Interviewer: What kind of surface does this nanobody cover on its target, the ribonuclease P protein component from a Poribacteria bacterium?

Designer: A strongly basic one. Lysines and arginines line a group of strands and the loops and helices beside them, with a tryptophan, tyrosines and a few greasy residues in between. Acidic side chains can pair with the positive charges, while flat or oily ones need the patches between. Structures and outcomes alike are computed, not measured: a change in binding here means a change in how a structure prediction model scores that variant's interface. Whether any of these designs really binds is unknown.

Interviewer: These are the two starting chains, each numbered sequentially from its first residue.
Target: MGSSGSSDFDSRDFNMAHKVHPDRLTQRWEFQRGYKKGKKYWNRHLVIYVFKQSLYSTRLGITVSKKIGNSVKRNRLKRLIRESFRLSQQQICQGYDIIAVGRSAAVGVKCQQIQASFLQLLQRAKVCRSK
Starting nanobody: QVQLQESGGGLVQAGGSLRLSCAASGSTFSIRMMGWYRQAPGKEREFVAAIDDDGNTDYADSVKGRFTISRDNAKNTVYLQMNSLKPEDTAVYYCAVLDFLIMEADYWGQGTQVTVSS

Predicted structure:
């Protein structure tokens, strides 16, 4: 039987190791821990809770209350916050859980303003330190 | 239910100072953040300053360096020290209690008038 030169299996491991969405909080207790034990930073648009977990890459959870808008407005704001995290990734230290909470003043705000607000809070929280 | 009572407003000449107070009463055990907003005639209500239960503060750019918010937790009272007042500071000033988790205003005071003459 002929040997197979099928190394067509891409080294999916190096691709897969980066795409398992390890950057998202998924469980209720993780959110509760962030709210109760995390350090709070806030501005006009956002609140963030920053908890040092030191076990995983830095992860993002997002909360947008029904008090600030309908599902369309809330989902848009969630998308803007998630994009702001993605764009800031080069500056973000690993080992933190970050919960971002949208405030009513963030509804209808342009992407660039949300991104600037998010980065401001990351800098105040010193989440950009490499150690 | 929370009740907010502002005081300290009035008429003052430009360059002068005023100190506003806001006392909270009622179900105050859950108050974690309070702030000041203002509304000039024909304008929308705008943020002025806020303080949380850890003493962290934030200010609108237009008042930074001139206004100071402070808090006396024992009295459930917040203060706004307004220095170097300008005619543009003329407004009704409102005290507010903000929700702890999302930091949105839940309760408002009745407002106190501040008038700064040239």
């Amino acid at each position: 039987m002929g040997s197979s030169g099928s190394s067509d299996f891409d080294s999916r491991d190096f691709n897969m190791a980066h795409k398992v969405h390890p950057d998202r909080l998924t469980q209720r207790w993780e959110f509760q821990r962030g709210y109760k034990k995390g350090k709070k930073y806030w501005n006009r648009h956002l609140v963030i809770y920053v908890f040092k977990q030191s076990l995983y890459s830095t992860r993002l959870g997002i909360t947008v209350s029904k008090k600030i808008g309908n599902s369309v407005k809330r989902n848009r704001l969630k998308r803007l916050i998630r994009e702001s995290f993605r764009l800031s990734q080069q500056q973000i230290c690993q080992g933190y859980d970050i919960i971002a909470v949208g405030r009513s003043a963030a509804v209808g705000v342009k992407c660039q303003q949300i991104q600037a607000s998010f980065l401001q809070l990351l800098q105040r929280a010193k989440v950009c330190r490499s150690k | 239910q929370v009740q907010l009572q502002e005081s300290g407003g009035g008429l003052v000449q430009a360059g002068g100072s005023l100190r506003l107070s806001c006392a909270a009463s009622g179900s105050t055990f859950s108050i974690r953040m309070m702030g000041w907003y203002r509304q000039a005639p024909g304008k929308e209500r705008e943020f002025v300053a806020a303080i949380d239960d850890d003493g962290n503060t934030d200010y609108a750019d237009s008042v930074k360096g001139r206004f100071t918010i402070s808090r006396d937790n024992a009295k459930n009272t917040v203060y706004l020290q307004m220095n170097s007042l300008k005619p543009e500071d003329t407004a009704v000033y409102y005290c507010a209690v903000l929700d702890f988790l999302i930091m949105e205003a839940d309760y408002w005071g009745q407002g106190t008038q501040v008038t700064v003459s040239s």
Where does the starting nanobody make its contacts?

Designer: Mostly through CDR3. In the model, the binder's Leu101 lies against target Tyr35, Ile102 against Ser65, Lys67 and Val101, and Met103 against Lys40, Trp42, Val47 and Arg103. Glu104 pairs with target Arg103 and Asp106 with Lys67. From CDR1 and CDR2, Met33, Ala50 and Asp58 rest on Trp42, while Asp52 and Asp53 form salt bridges with Lys40. This is the first reference.

Interviewer: Take a double variant in CDR3 first: Leu98 to Val with Asp106 to Asn. How does it fare?

Designer: It ranks worse, so the reference stays. Asp106 holds a salt bridge with target Lys67, and Leu98 only grazes Arg103. The model finds no placement of the variant it can trust, so no new contacts can be read. Asparagine has no charge to offer the lysine, which may contribute, but the pair doesn't show which mutation matters.

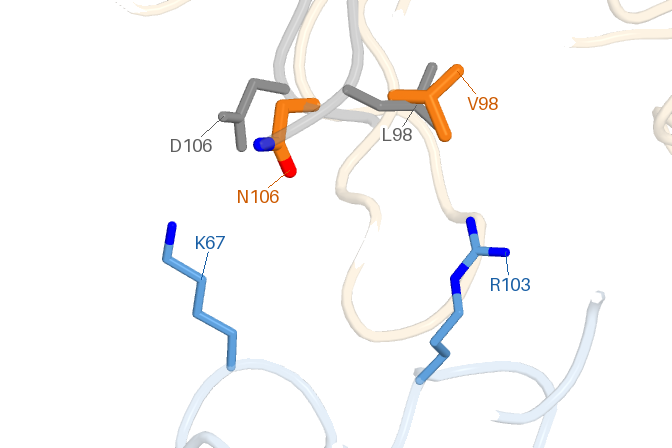
Leu98 to Val and Asp106 to Asn laid onto the earlier design's pose, near target Lys67 and Arg103, with the old side chains gray, the new ones orange and the target's residues blue. Throughout, dashed lines are the polar contacts of just the one model drawn; the discussion ignores those that don't recur across predictions.

Interviewer: Next, Asp58 to Thr in CDR2 together with Leu101 to Ser in CDR3?

Designer: Computed binding goes down, and neither mutation is kept. In the reference, Asp58 rests on target Trp42. Leu101 covers Tyr35 while its backbone hydrogen-bonds to Tyr49. The variant has no reliable pose to compare. Serine is probably too small and polar to replace leucine against a tyrosine ring, though the threonine could equally be at fault.

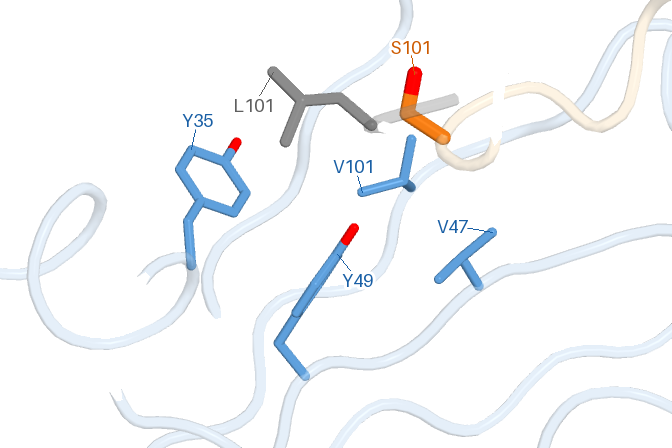
Leu101 to Ser laid onto the earlier design's pose, with target Tyr35, Val47, Tyr49 and Val101.

Interviewer: What about a single mutation in CDR3, Met103 to Asp? It puts an acid on a basic surface.

Designer: It is predicted to bind more weakly, and the reference is unchanged. Met103 touches Lys40 and Arg103, but also Trp42 and Val47, and its backbone hydrogen-bonds to Arg103. With aspartate, the model gives no dependable pose. A likely reason is that a full charge is costly beside the tryptophan and valine, even with basic residues nearby.

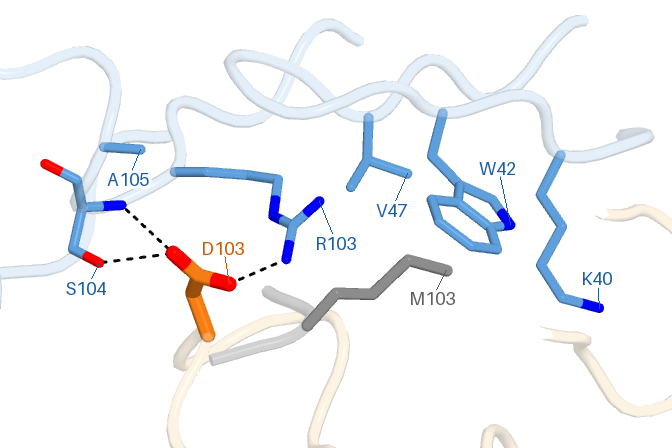
Met103 to Asp, with target Lys40, Trp42, Val47, Arg103, Ser104 and Ala105.

Interviewer: And Leu101 to Ile, a swap between two greasy side chains of the same size?

Designer: This one is expected to enhance affinity, and Ile101 is carried forward in a new reference. The residue's own contacts are the same as before: packing against target Tyr35 and a backbone hydrogen bond to Tyr49. The differences are nearby. The backbones of Phe100 and Ala105 gain hydrogen bonds to Lys40 and Lys67, while Asp52 loses its salt bridge with Lys40. Perhaps isoleucine's branched shape helps the loop settle, but the contacts don't prove it.

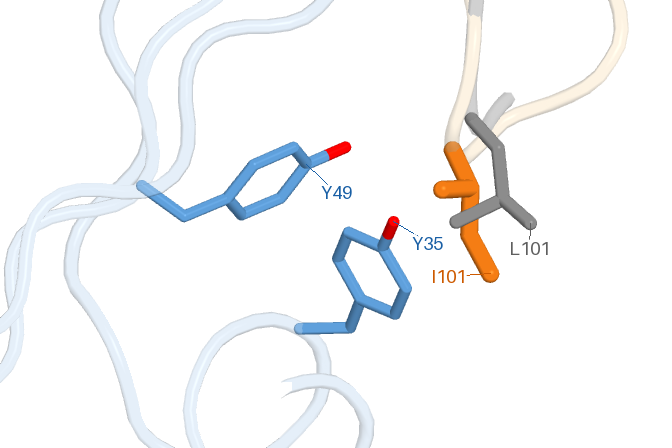
Leu101 to Ile, with target Tyr35 and Tyr49.

Interviewer: With Ile101 in place, what does Leu98 to Trp do?

Designer: It ranks far worse, so Leu98 stays. That residue has only a marginal contact with target Arg103, so there is little direct binding to lose, and the variant has no trustworthy pose to examine. The bulk of tryptophan may disturb the loop itself.

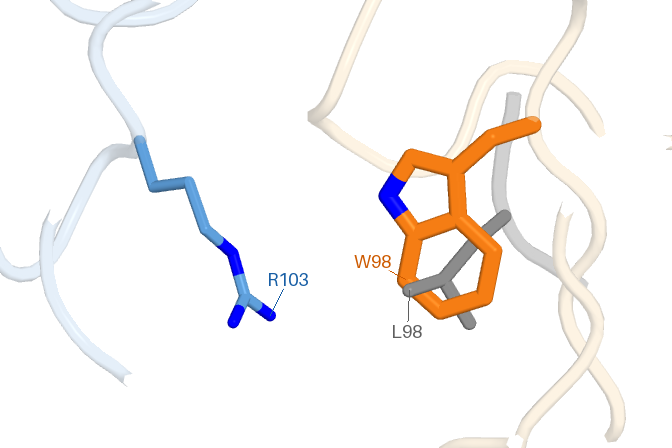
Leu98 to Trp, with target Arg103.

Interviewer: Does the same Leu98 to Trp behave differently when Phe100 to Tyr comes with it?

Designer: The pair is still predicted to bind worse than the reference, and both mutations are dropped. Phe100 lies along target Lys40, and its backbone hydrogen-bonds to Lys40 and Tyr49. Again the model settles on no clear arrangement. Tryptophan's size remains a plausible problem, since it also fails alone. The effect of Tyr100 by itself is unknown.

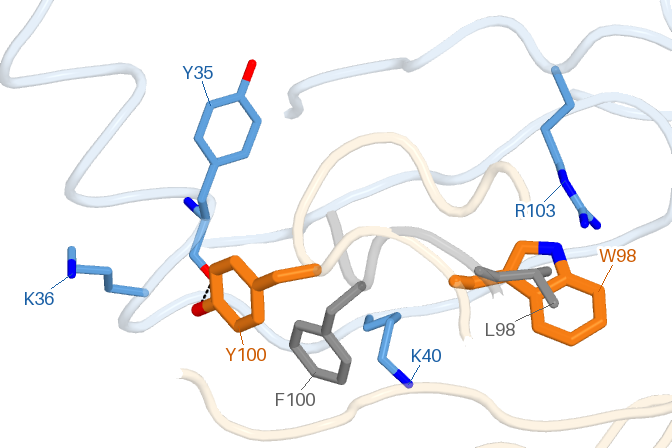
Leu98 to Trp and Phe100 to Tyr, with target Tyr35, Lys36, Lys40 and Arg103.

Interviewer: Back to position 101. How does Ile101 to Met compare?

Designer: Computed binding drops, and isoleucine remains in the reference. Methionine still covers target Tyr35, but the backbone hydrogen bond to Tyr49 is gone. So are Met103's packing on Lys40 and Ala105's backbone bond to Lys67. Methionine is more flexible than isoleucine, which may leave this part of the loop less well held.

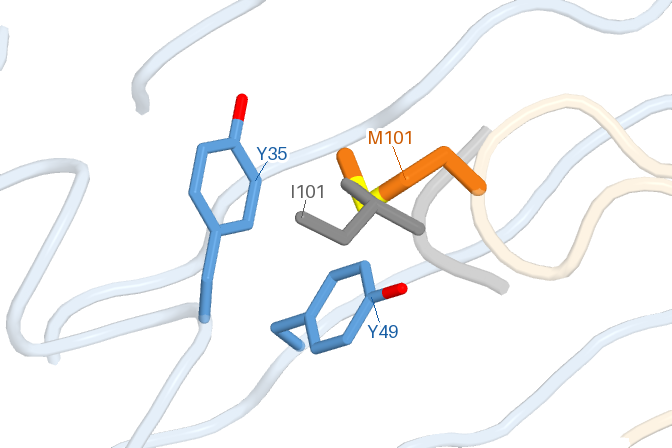
Ile101 to Met, with target Tyr35 and Tyr49.

Interviewer: Leu98 to Thr is smaller and more polar. What happens there?

Designer: The variant ranks worse, and Leu98 is kept. Thr98 has no lasting contact with the target. Elsewhere the changes are mixed: Asp52 and Asp53 form salt bridges with target Lys40 and Ile102 reaches Lys67, but the backbone bonds from Phe100 to Lys40 and from Ala105 to Lys67 disappear, as does Glu104's packing on Ile68. Leucine's greasy side chain may matter more for supporting the loop than for touching the target.

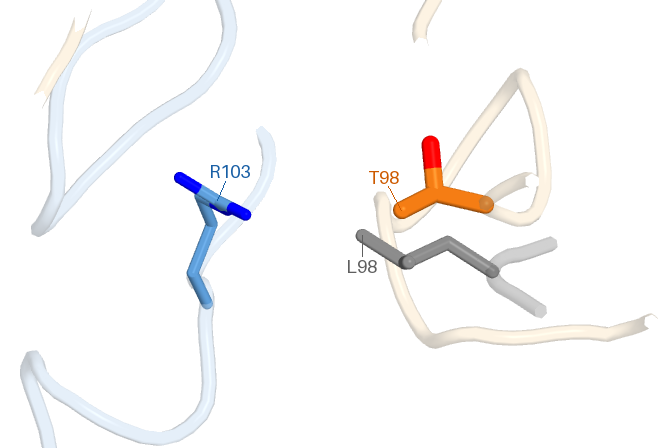
Leu98 to Thr, with target Arg103.

Interviewer: Consider Glu104 to Thr, also in CDR3.

Designer: It is expected to reduce affinity, and the glutamate stays. Glu104 packs against target Ile68, Arg103 and Ser104, and its side chain hydrogen-bonds to both the backbone and the side chain of Ser104. No confident contacts replace these in the variant. Threonine is shorter and uncharged, so it probably can't serve both the serine and the neighbouring arginine.

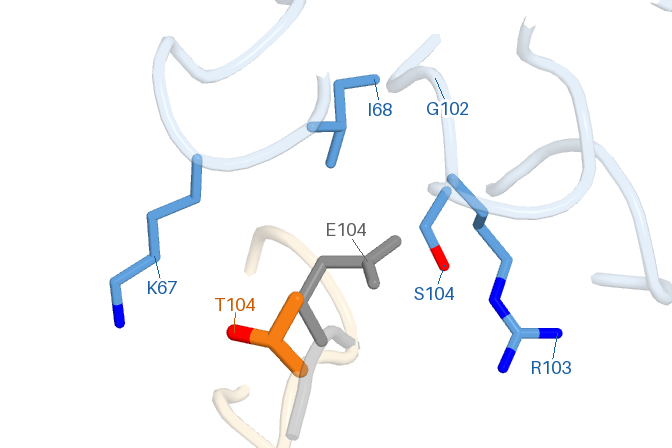
Glu104 to Thr, with target Lys67, Ile68, Gly102, Arg103 and Ser104.

Interviewer: Would Glu104 to Ser, smaller still, do any differently?

Designer: It is predicted to bind much more weakly than the same reference, which keeps Glu104. The contacts at stake are those just described, with target Ile68, Arg103 and Ser104, and once more the pose is too uncertain to read. Serine can hydrogen-bond, but it lacks glutamate's reach and charge, which fits the result for threonine too.

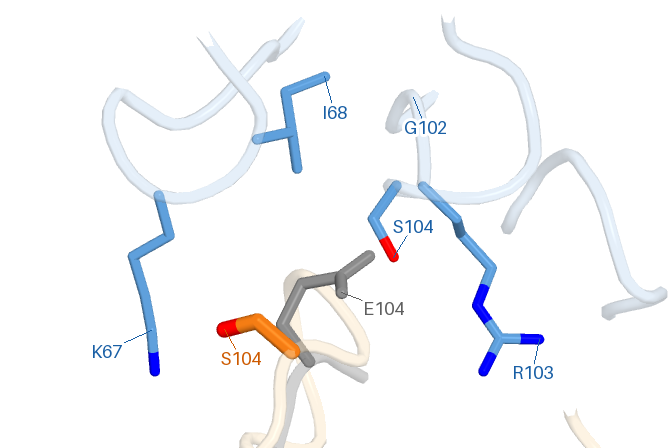
Glu104 to Ser laid onto the earlier design's pose, with target Lys67, Ile68, Gly102, Arg103 and Ser104.

Interviewer: Now its neighbour: Ile102 to Leu?

Designer: Computed binding goes down, so Ile102 remains. In the reference, this isoleucine sits against target Val101. Leucine rests on Ser65 instead. Asp52 gains a hydrogen bond to Trp42, but Ala105's backbone bond to Lys67 is lost. The two side chains are equally greasy, so the difference is probably one of shape: leucine trades an oily neighbour for a polar one.

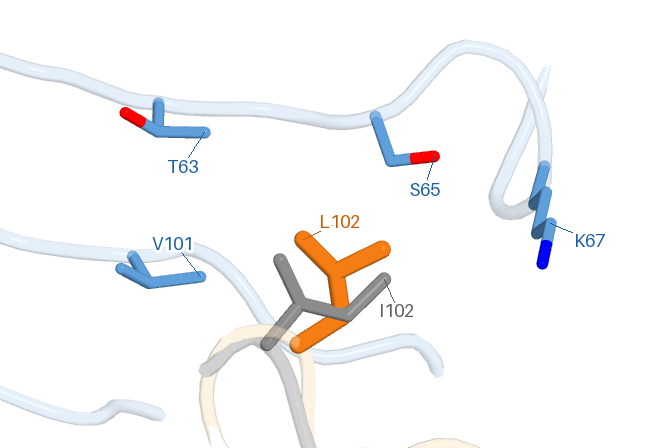
Ile102 to Leu, with target Thr63, Ser65, Lys67 and Val101.

Interviewer: Another double variant: Asn56 to His in CDR2 with Met103 to Asn in CDR3.

Designer: This pair ranks better, and both mutations enter the new reference. Asn103 hydrogen-bonds to target Lys40, still packs on Val47 and Arg103, and keeps the backbone bond to Arg103, though it gives up Met103's contact with Trp42. Asn56 has only a faint contact with Trp42, and His56 has no steady one here. Asparagine is polar without carrying a charge, which may be why it is tolerated where aspartate is not. Still, the two mutations come together, so the gain can't be assigned to either.

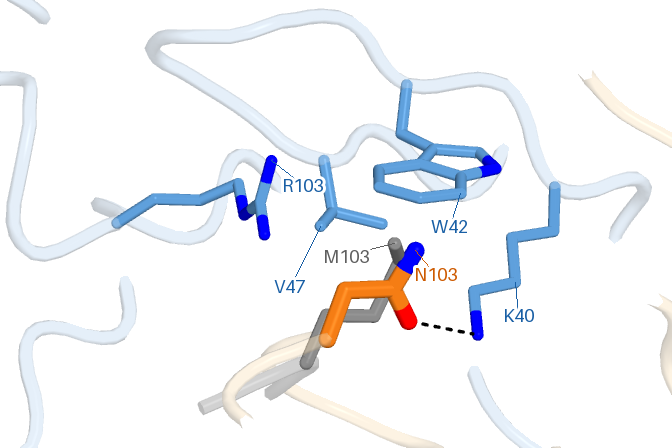
Met103 to Asn, with target Lys40, Trp42, Val47 and Arg103.

Interviewer: On that new reference, what does Ile102 to Gly do?

Designer: It is predicted to bind far worse, and Ile102 stays. The isoleucine's packing on target Val101 has nothing to replace it, because glycine has no side chain, and the model gives no firm pose. Glycine also makes a loop more flexible, but the missing greasy contact is the simpler explanation.

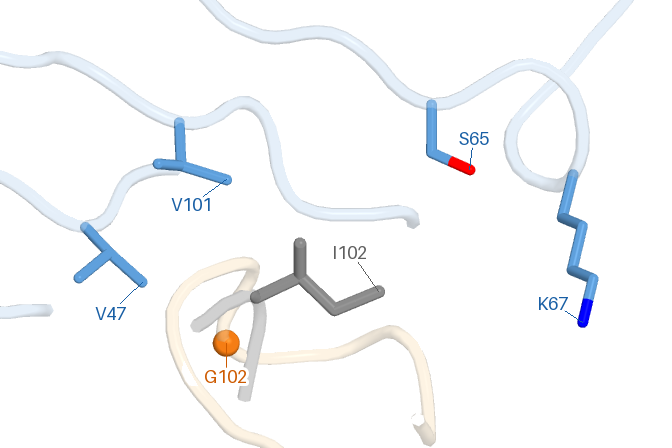
Ile102 to Gly, with target Val47, Ser65, Lys67 and Val101.

Interviewer: Tyr59 to Lys is at the end of CDR2. Does it matter?

Designer: Yes, computed binding falls sharply, and Tyr59 is retained. Yet this tyrosine has no steady contact with the target, so the interface doesn't explain the loss, and the variant's pose is unreliable. One possibility is that another positive charge is unwelcome near such a basic surface.

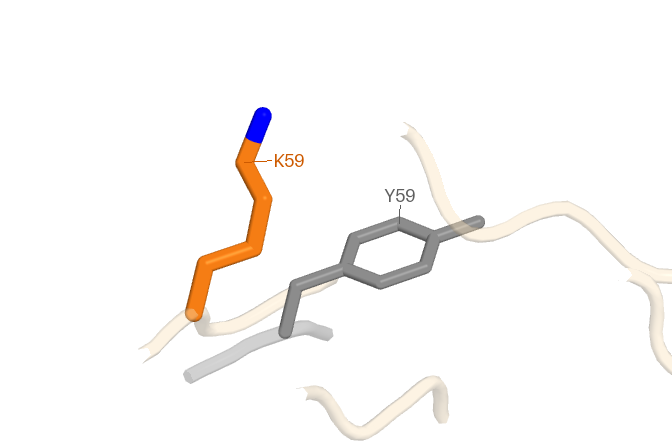
Tyr59 to Lys, with no target residue close enough to be drawn.

Interviewer: And Ala105 to Pro, in the middle of CDR3's contact stretch?

Designer: It ranks far better, and Pro105 joins the reference. Ala105 has no steady contact in the previous reference, whereas the backbone of Pro105 hydrogen-bonds to target Lys67. Contacts also appear farther away: Phe47 packs on Arg44, His56 on Arg124 and Asp58 on Asn43. Proline is rigid, so it may hold the loop in a shape that suits binding.

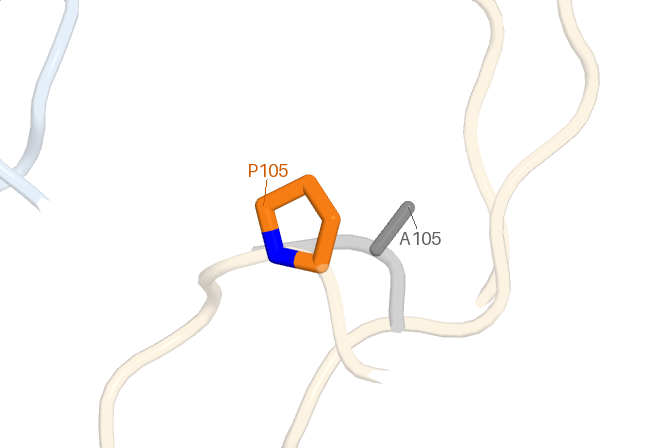
Ala105 to Pro, with no target residue close enough to be drawn.

Interviewer: What about Ala50 to Arg, in CDR2?

Designer: It is expected to reduce affinity greatly, so Ala50 stays. The small alanine rests against target Trp42. Arginine is much larger and positively charged, a poor match for a tight spot on a basic surface, and the model offers no credible pose for it.

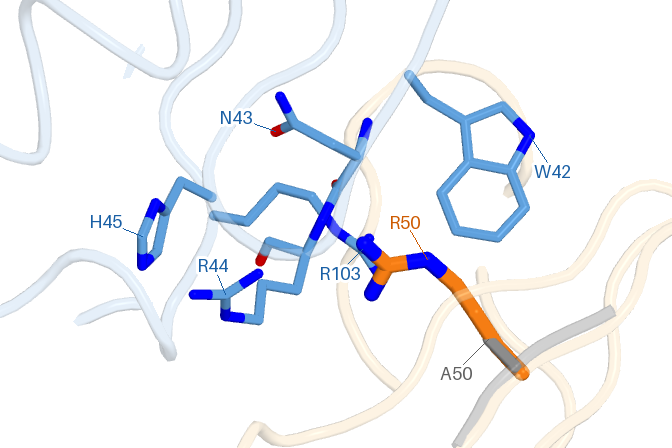
Ala50 to Arg laid onto the earlier design's pose, with target Trp42, Asn43, Arg44, His45 and Arg103.

Interviewer: Which design is the overall best, then?

Designer: The reference with Pro105, which also carries His56, Ile101 and Asn103. It ranks far better than the starting nanobody, and its modelled interface is confident.
Best design: QVQLQESGGGLVQAGGSLRLSCAASGSTFSIRMMGWYRQAPGKEREFVAAIDDDGHTDYADSVKGRFTISRDNAKNTVYLQMNSLKPEDTAVYYCAVLDFIINEPDYWGQGTQVTVSS

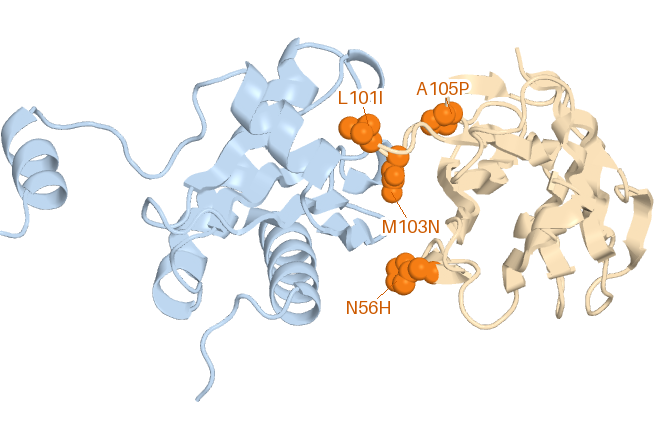
The whole final complex, with the target pale blue, the binder pale orange and the side chains that differ from the start shown as orange spheres.

Interviewer: What does this target want from a binder?

Designer: The predictions favor a CDR3 that alternates greasy and polar contacts. Position 101 favors isoleucine against target Tyr35: leucine and methionine both rank lower, and serine fails in a pair. Position 102 also favors isoleucine, against Val101, over leucine or glycine. At 103, a neutral polar asparagine looks suitable beside Lys40, Val47 and Arg103, though its gain arrives together with His56. Aspartate there does poorly.

Interviewer: And the charged positions?

Designer: Glu104 looks important, as both shorter, uncharged replacements rank worse. In the final model it pairs with target Arg103 and hydrogen-bonds to Ser104. Asp106 pairs with Lys67, and Asp58 and Asp61 pair with Arg44. Keeping these acids is sensible, but the evidence is thinner: 106 and 58 change only within pairs, and 61 never changes. His56 hydrogen-bonds to Arg124, again without a test of its own.

Interviewer: What should a designer avoid?

Designer: Added positive charge, judging by the large predicted losses from arginine at 50 and lysine at 59. Position 50 appears to need something small against Trp42. Nor should residues with little target contact be treated as free to change: Leu98 gives way to neither tryptophan nor threonine, and Tyr59 doesn't accept lysine. Proline at 105 shows the other side of that lesson, since a residue with no steady contact can be the place where a large predicted gain is found.